Mutating a nanobody against a BlaI/MecI/CopY family regulator

The target was a transcriptional regulator of the BlaI/MecI/CopY family from Eubacteriales, and the binder was a 113-residue nanobody. All structures and effects described here came from computation, not from experiment.

Target sequence: MERKKTRLNESEMKVMQIIWNAGHPITGQQVLGQITEQYKGSWHPRTIYPLMRKLSEKGMIRDVGSARVGKVYARQFLPAISRPEYMALRIMETLPEAELPQFLSYFSY

Starting nanobody: DVQLVESGGGLVQPGGSLRLSCAASESISDFISPAWYRQGPGEQRELVAVITSSGRTLYADSVKGRFTISRDNAKNMVYLLMSNLRPEDTAVYYCNRFFGDPWGQGTQVTVSS

This is the structural model for those sequences.
């Protein structure tokens, strides 16, 4: 039950991939542009902005201020958790505890 | 961002017990997993224990069965209960988020007769 709180659905993960890959603070408009270019599907501001708000409320991204985009200002976001950190969390939440030592040994050589 | 500060170190005899505390500056997000690390004299820093928001844990083999990590979300606290301490547990102990950076000053634990 508690393990499902940190699971991201397909759309959330695609948004997070864009945000993690950016390497800098990113706006919702930039996310919309990049996700539309990178993933097939129907992407629209009315789906992206609420999705990003949900990610922010969950603690996956954080609002870090505003930036000028053309003649207007837009909120910028950064990941609140790194991609490796999130993947480690998901592994700990999904593998049986008895299997964690063996999993980790693959990375130690 | 959340800051984690260690305390509770000291001098303990072999076979003794000690509880380390880690105070968080604010509520710990469900996506942050607090962890304890340690660094002995002349050694590299190593993971000791980690706990997720759902209560899943991982321990280093050297401490399994002797150390217990726990969290109290209402108090923004994380603990490491160390039992049956050995001289080789002597180290500076650090509390951080799993894969976290930067590091605090830590708390010294010395196990010696």
């Amino acid at each position: 039950m508690e393990r499902k709180k940190t699971r991201l659905n397909e759309s959330e993960m695609k948004v997070m991939q864009i945000i993690w890959n950016a390497g800098h603070p990113i706006t919702g408009q930039q996310v919309l542009g990049q996700i539309t270019e990178q993933y097939k599907g129907s992407w629209h501001p009315r789906t992206i902005y609420p999705l990003m708000r949900k990610l922010s409320e969950k603690g996956m991204i954080r609002d870090v201020g505003s930036a000028r985009v053309g003649k207007v200002y837009a909120r910028q976001f950064l990941p609140a958790i790194s991609r490796p950190e999130y993947m480690a969390l998901r592994i700990m939440e999904t593998l049986p505890e008895a299997e964690l030592p063996q999993f980790l040994s693959y990375f130690s050589y | 961002d959340v800051q984690l500060v260690e305390s509770g170190g000291g001098l303990v005899q072999p076979g003794g017990s000690l509880r380390l505390s880690c105070a968080a500056s604010e509520s710990i997000s469900d996506f942050i997993s607090p962890a304890w690390y340690r660094q002995g004299p002349g050694e590299q820093r190593e993971l000791v224990a980690v706990i997720t928001s759902s209560g899943r844990t991982l321990y280093a083999d050297s401490v399994k069965g002797r150390f217990t990590i726990s969290r109290d979300n209402a108090k923004n606290m994380v603990y490491l209960l160390m039992s049956n301490l050995r001289p080789e547990d002597t180290a500076v102990y650090y509390c951080n988020r799993f894969f976290g950076d930067p590091w605090g000053q830590g708390t010294q634990v010395t196990v010696s007769s």

Residues are numbered sequentially along each chain, not by an antibody scheme. In the starting model, F31 of CDR1 lay against target T6, K58, M60, I81 and Y86. In CDR2, V50, T52 and L58 covered helical target residues L89, M92 and L104. T52 and S54 hydrogen-bonded to target E93, and R56 to the nearby target backbone. In CDR3, R97 formed a salt bridge with target E85, while F98 and F99 rested on target A88. Each new design was made from the best so far, the working design, and compared with it.

1. P34→L replaced a CDR1 proline that had no steady contact with the target. The calculation disfavored it, and no reliable pose emerged. The contacts do not explain this, although proline restricts the backbone and may have helped to shape the loop.

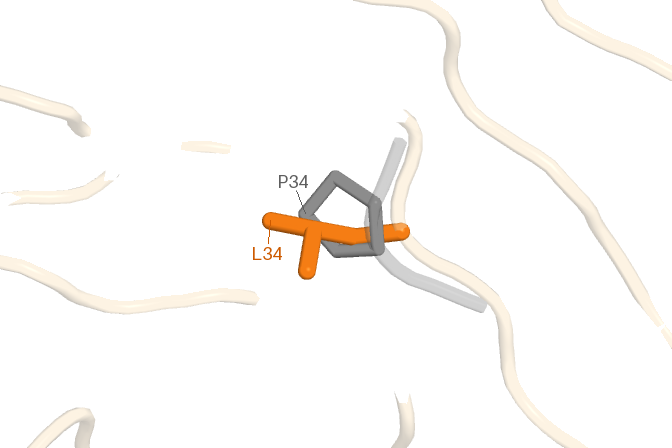
P34→L overlaid on the earlier pose, with no target residue near enough to draw; in the close-ups, old side chains are gray, new ones orange and target residues blue. Here and below, any dashes link polar atoms that lie close in one sampled model; the discussion ignores those that don't recur across predictions.

2. S53→N + L58→A changed CDR2, where S53 had grazed target T6 and E93, and L58 had packed against target L104. The pair was predicted to be beneficial and became the working design. N53 met target L89 and made a backbone hydrogen bond to E93, and A58 lay against target L100 and P101. Binder L47 and V50 took over the contact with L104, while V50 and T52 lost packing on target M92. The smaller alanine may have let this face resettle, but neither mutation was tested alone.

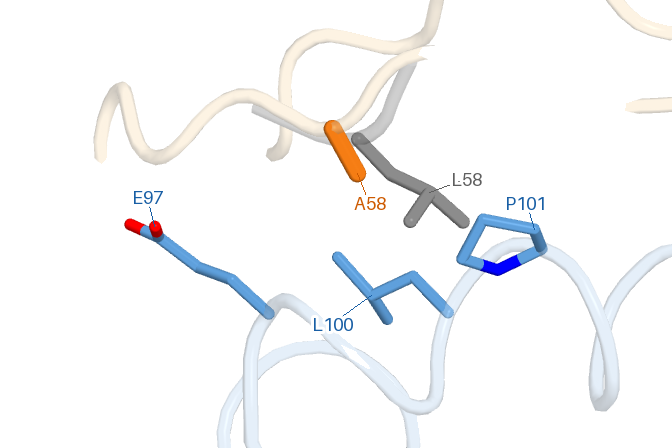
L58→A beside target E97, L100 and P101, with the old binder overlaid on the new pose.

3. T52→I removed the hydroxyl from a CDR2 residue that now only brushed target M92, E93 and L100. It was predicted to be neutral and was not kept. I52 packed against target L89, M92 and E93, but binder N53 and S54 lost their backbone hydrogen bonds to E93. Better packing and poorer polar pairing may have canceled out.

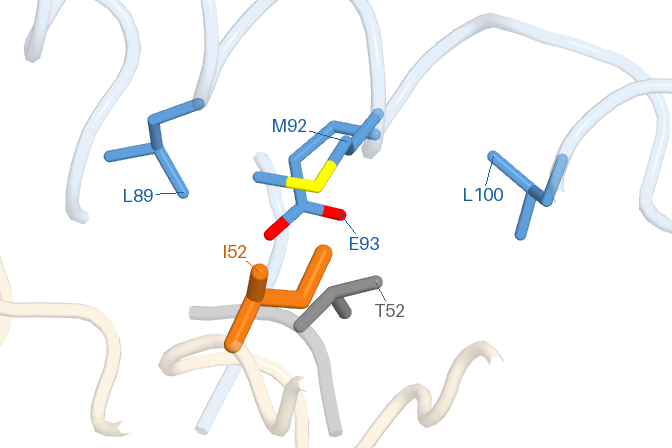
T52→I among target L89, M92, E93 and L100.

4. S33→T added a methyl group to a CDR1 residue resting on target M92. The calculation strongly favored this design, and it became the working design. T33 still touched M92, and the gains appeared along the loop: S29 bonded to the backbone of target K58, D30 packed against target K5, and F31 reached target L8. Some contacts with target P101 and L104 were lost. The branched threonine may have steadied CDR1 in a better-fitting shape.

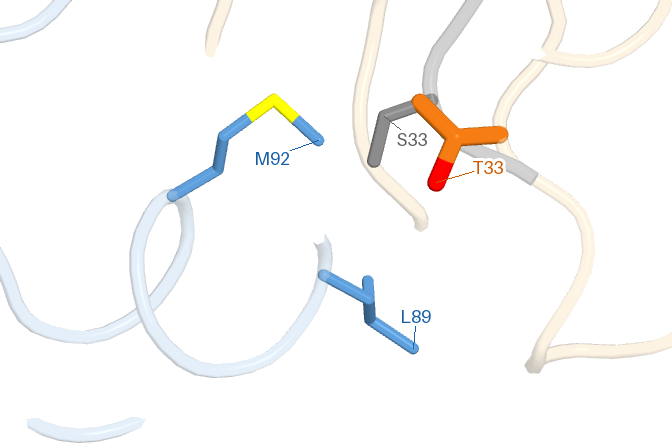
S33→T next to target L89 and M92.

5. D30→S + F31→D altered adjacent CDR1 residues. D30 had formed a salt bridge with target K5, and F31 had nestled among target T6, L8, K58, M60, I81, Y86 and L89. The predicted effect was strongly deleterious, leaving no dependable pose. A short, charged aspartate probably suited this largely hydrophobic pocket poorly, though the salt bridge was removed too.

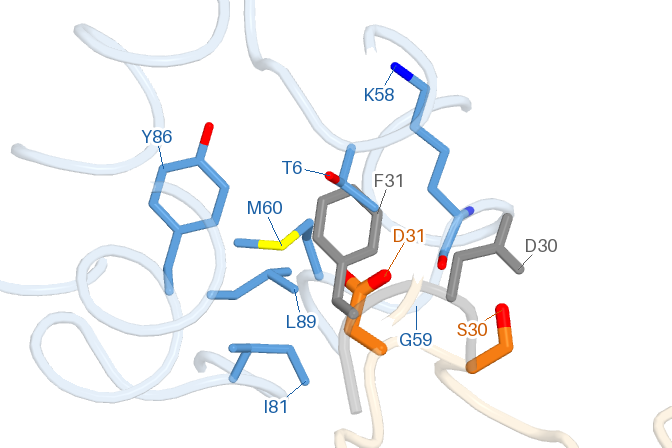
F31→D and D30→S overlaid on the earlier pose, near target T6, K58, M60, I81 and Y86.

6. F31→Y + F99→L added a hydroxyl to the ring in that pocket and shrank a CDR3 residue that had touched target P84, E85, A88 and F107. Favored by the calculation, the pair was carried forward as the working design. Y31 kept the same neighbors, L99 kept all but A88, and binder S29 lost its bond to target K58. These contacts do not account for the gain or show which mutation supplied it.

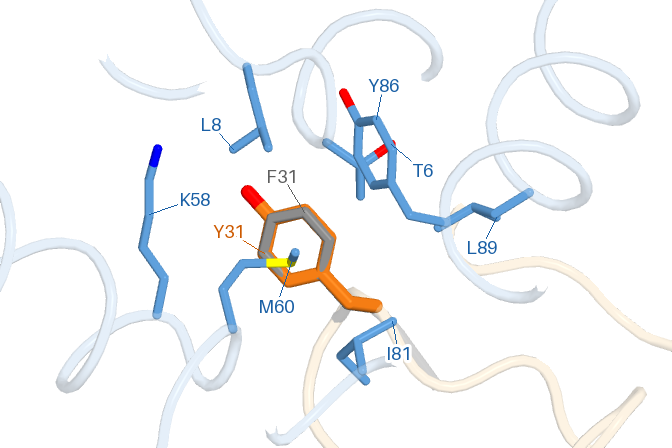
F31→Y surrounded by target T6, L8, K58, M60, I81, Y86 and L89.

7. N53→Y + R97→Y put aromatic rings at two polar positions. N53 had touched target T6 and bonded through its backbone to E93; R97 had paired with target E85 and the backbone of A80. The design was strongly disfavored and could not be placed with confidence. Tyrosine cannot replace the salt bridge, and it may also have crowded position 53.

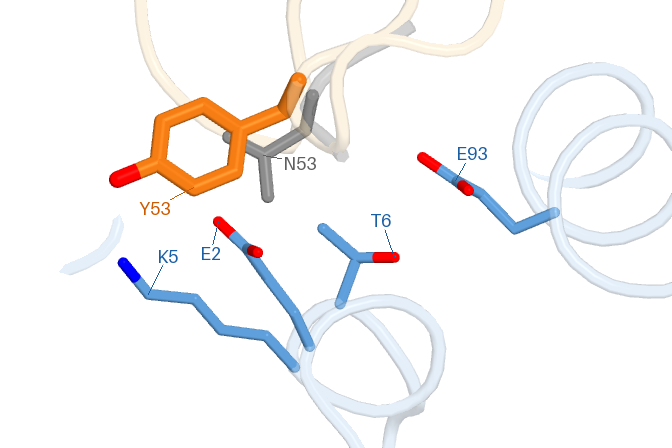
N53→Y overlaid on the earlier pose, near target E2, K5, T6 and E93.

8. T52→E + L99→F introduced an acid into CDR2 and restored the original ring in CDR3. T52 had packed against target M92 and hydrogen-bonded to E93, while L99 had lain on target P84, E85 and F107. The combination was predicted to be highly deleterious, and its pose was uncertain. Since earlier designs had accommodated F99, repulsion between E52 and target E93 was the likelier cause.

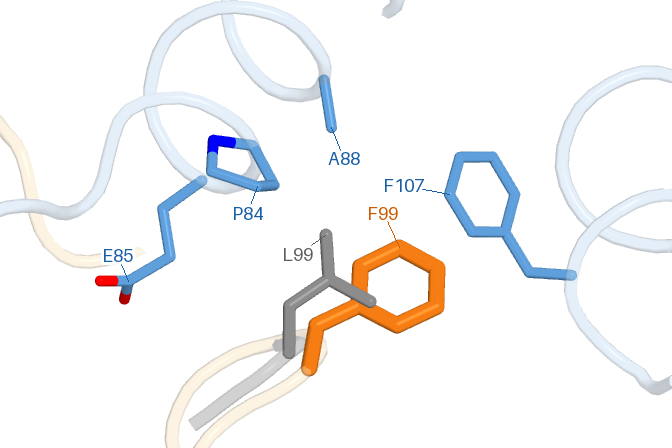
L99→F overlaid on the earlier pose, beside target P84, E85, A88 and F107.

9. S54→N + F98→R changed a CDR2 serine that touched target R3 and bonded to E93, along with a CDR3 ring that lay against target A88, M92, L104 and F107. The calculation strongly disfavored the pair and found no convincing arrangement. Arginine plausibly brought an unpaired charge into a hydrophobic patch, although the larger N54 may have contributed.

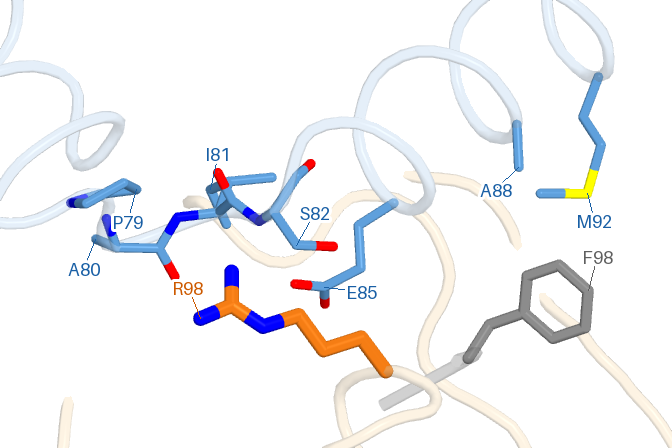
F98→R overlaid on the earlier pose, near target A80, I81, E85, A88 and M92.

10. I32→R + R56→T added an arginine to CDR1 and took one from CDR2. I32 had scarcely touched target I81. R56 had reached the backbone of target M92, E93 and L95, despite lying near the like-charged R3. A large deleterious effect was predicted, with no trustworthy pose. Threonine was probably too short to make those backbone bonds, but R32 could also have disturbed its loop.

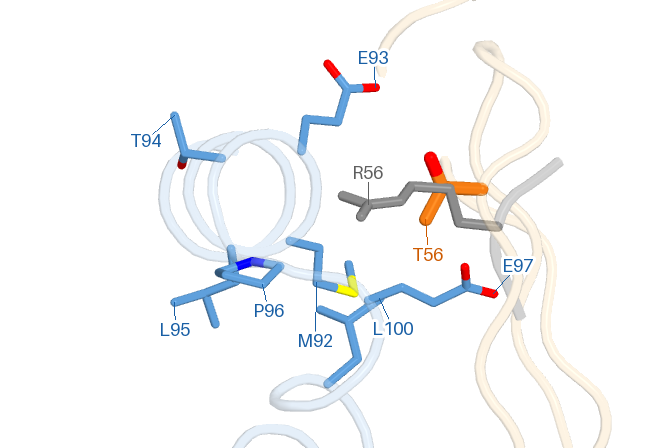
R56→T beside the target stretch from M92 to E97, and L100.

11. D30→S + R56→K removed the acid paired with target K5 and exchanged the backbone-binding arginine for another long base. The calculation was indifferent, so the working design stayed. K56 preserved the bonds to target M92, E93 and L95 and packed against E97 and L100. S30 made only glancing contacts, while binder Y31 and N53 gained bonds to the backbone of target T6 and K4, respectively. The salt bridge thus seemed dispensable here, pointing to F31→D as the main problem in design 5.

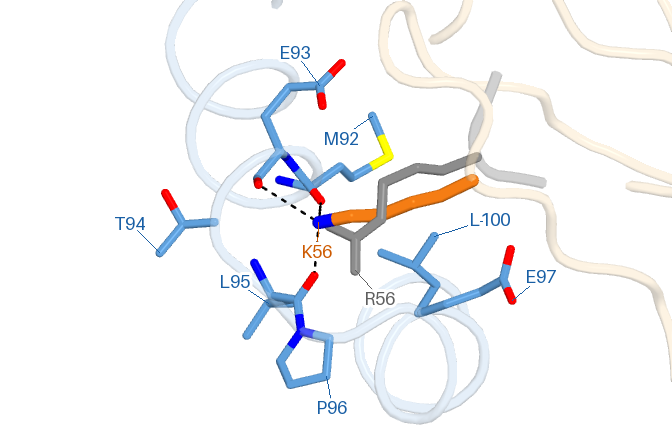
R56→K alongside target M92, E93, L95, E97 and L100.

12. R56→K + R97→T combined the same lysine with a shorter residue in place of the arginine that held target E85 and A80. This was predicted to be strongly deleterious. K56 again bonded to the target backbone, though it now lay near target R3. T97 managed only a hydrogen bond to E85, and binder Y31 lost touch with target L8 and L89. Because K56 had been tolerated in design 11, losing R97 was the more probable cause.

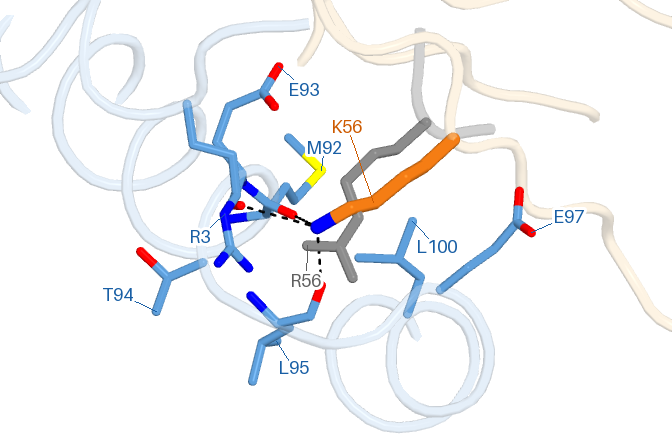
R56→K with target R3, M92, E93, L95, E97 and L100.

13. Y31→L + S54→T replaced the ring in the pocket around target M60 and Y86, and added a methyl to the serine bonded to target E93. The design was heavily disfavored by the calculation. L31 stayed in the pocket but no longer reached target L8, K58 or L89. T54 made no lasting contact, and binder T52 also lost its bond to E93, though N53 gained one. An underfilled pocket and a disturbed CDR2 could each have contributed.

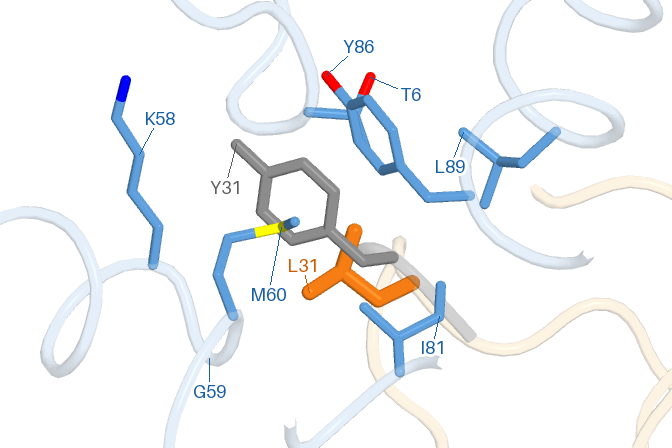
Y31→L among target T6, K58, G59, M60, I81, Y86 and L89.

14. F98→N placed a small amide where the CDR3 ring had covered target A88, M92, L104 and F107. On its own, it was predicted to be highly deleterious and left the pose unresolved. Together with design 9, this suggested that the patch needed a large nonpolar side chain.

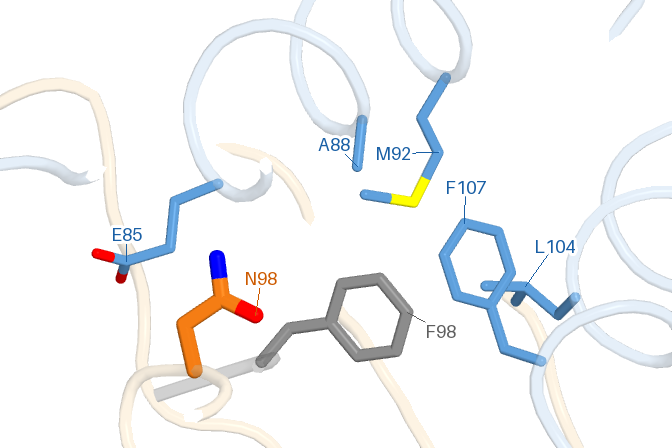
F98→N overlaid on the earlier pose, near target E85, A88, M92, L104 and F107.

15. Y31→F + R56→H returned the pocket residue to phenylalanine and shortened the side chain that bonded to the backbone of target M92, E93 and L95. The calculation strongly disfavored the result, which had no secure pose. F31 had fitted earlier designs, so histidine was the likelier culprit, lacking the reach and dependable charge of arginine or lysine.

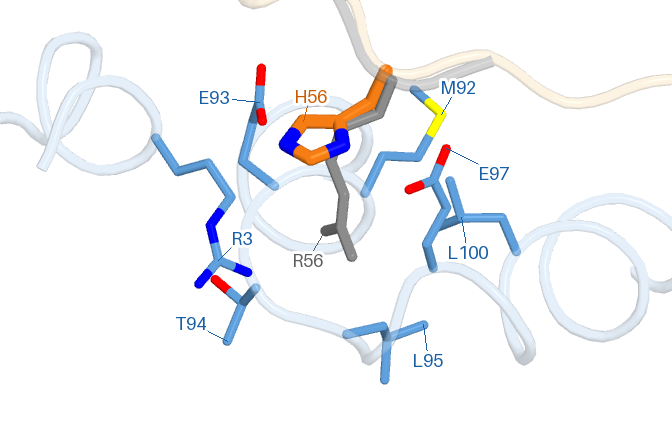
R56→H overlaid on the earlier pose, near target R3, M92, E93, L95 and E97.

16. D30→N + T33→S neutralized the partner of target K5 and removed the methyl from the threonine on target M92. The prediction was strongly deleterious. Both new residues only skimmed the target, and binder R97 lost its bond to target A80. Since design 11 had tolerated losing the charge at position 30, reversing the gain of design 4 was the more likely explanation.

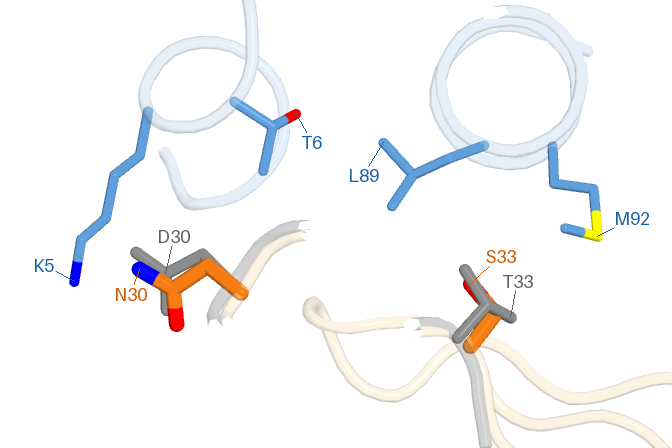
D30→N and T33→S near target K5, T6, L89 and M92.

The best design overall was design 6, carrying F31→Y + S33→T + S53→N + L58→A + F99→L. The calculation favored it by a wide margin over the start and modeled its interface with confidence.

Final nanobody: DVQLVESGGGLVQPGGSLRLSCAASESISDYITPAWYRQGPGEQRELVAVITNSGRTAYADSVKGRFTISRDNAKNMVYLLMSNLRPEDTAVYYCNRFLGDPWGQGTQVTVSS

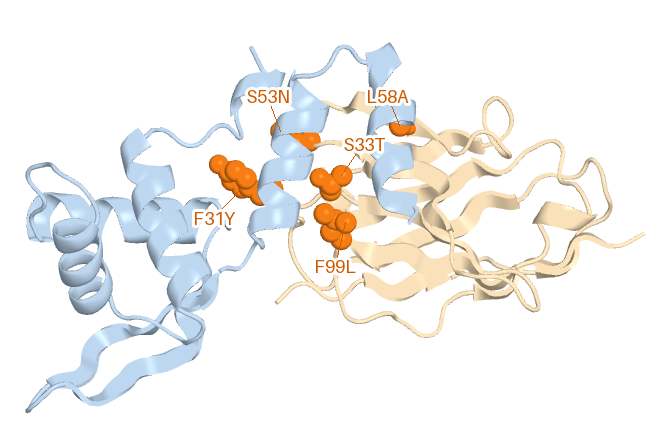
The final complex, with the target pale blue, the nanobody pale orange and the side chains that differ from the start as orange spheres.

For this target, the predictions favored an aromatic ring at binder position 31, in the pocket around target M60, I81 and Y86, and phenylalanine at 98, over target A88, M92, L104 and F107. Threonine at 33, against target M92, was clearly preferred to serine. The favored polar anchors were arginine or lysine at 56, reaching the backbone of target M92, E93 and L95, and arginine at 97, paired with target E85. T52, N53 and S54 supplied hydrogen bonds to target E93, although isoleucine was tolerated at 52. Y31, N53, A58 and L99 were favored only as members of pairs, and the charge at 30 appeared optional.

The predictions argued against leucine in place of P34 and a small polar residue at 98. Less directly, because these came from paired mutations, they argued against charge in either hydrophobic site, an acid beside target E93, larger residues at 54, and short or uncharged side chains at 56 and 97.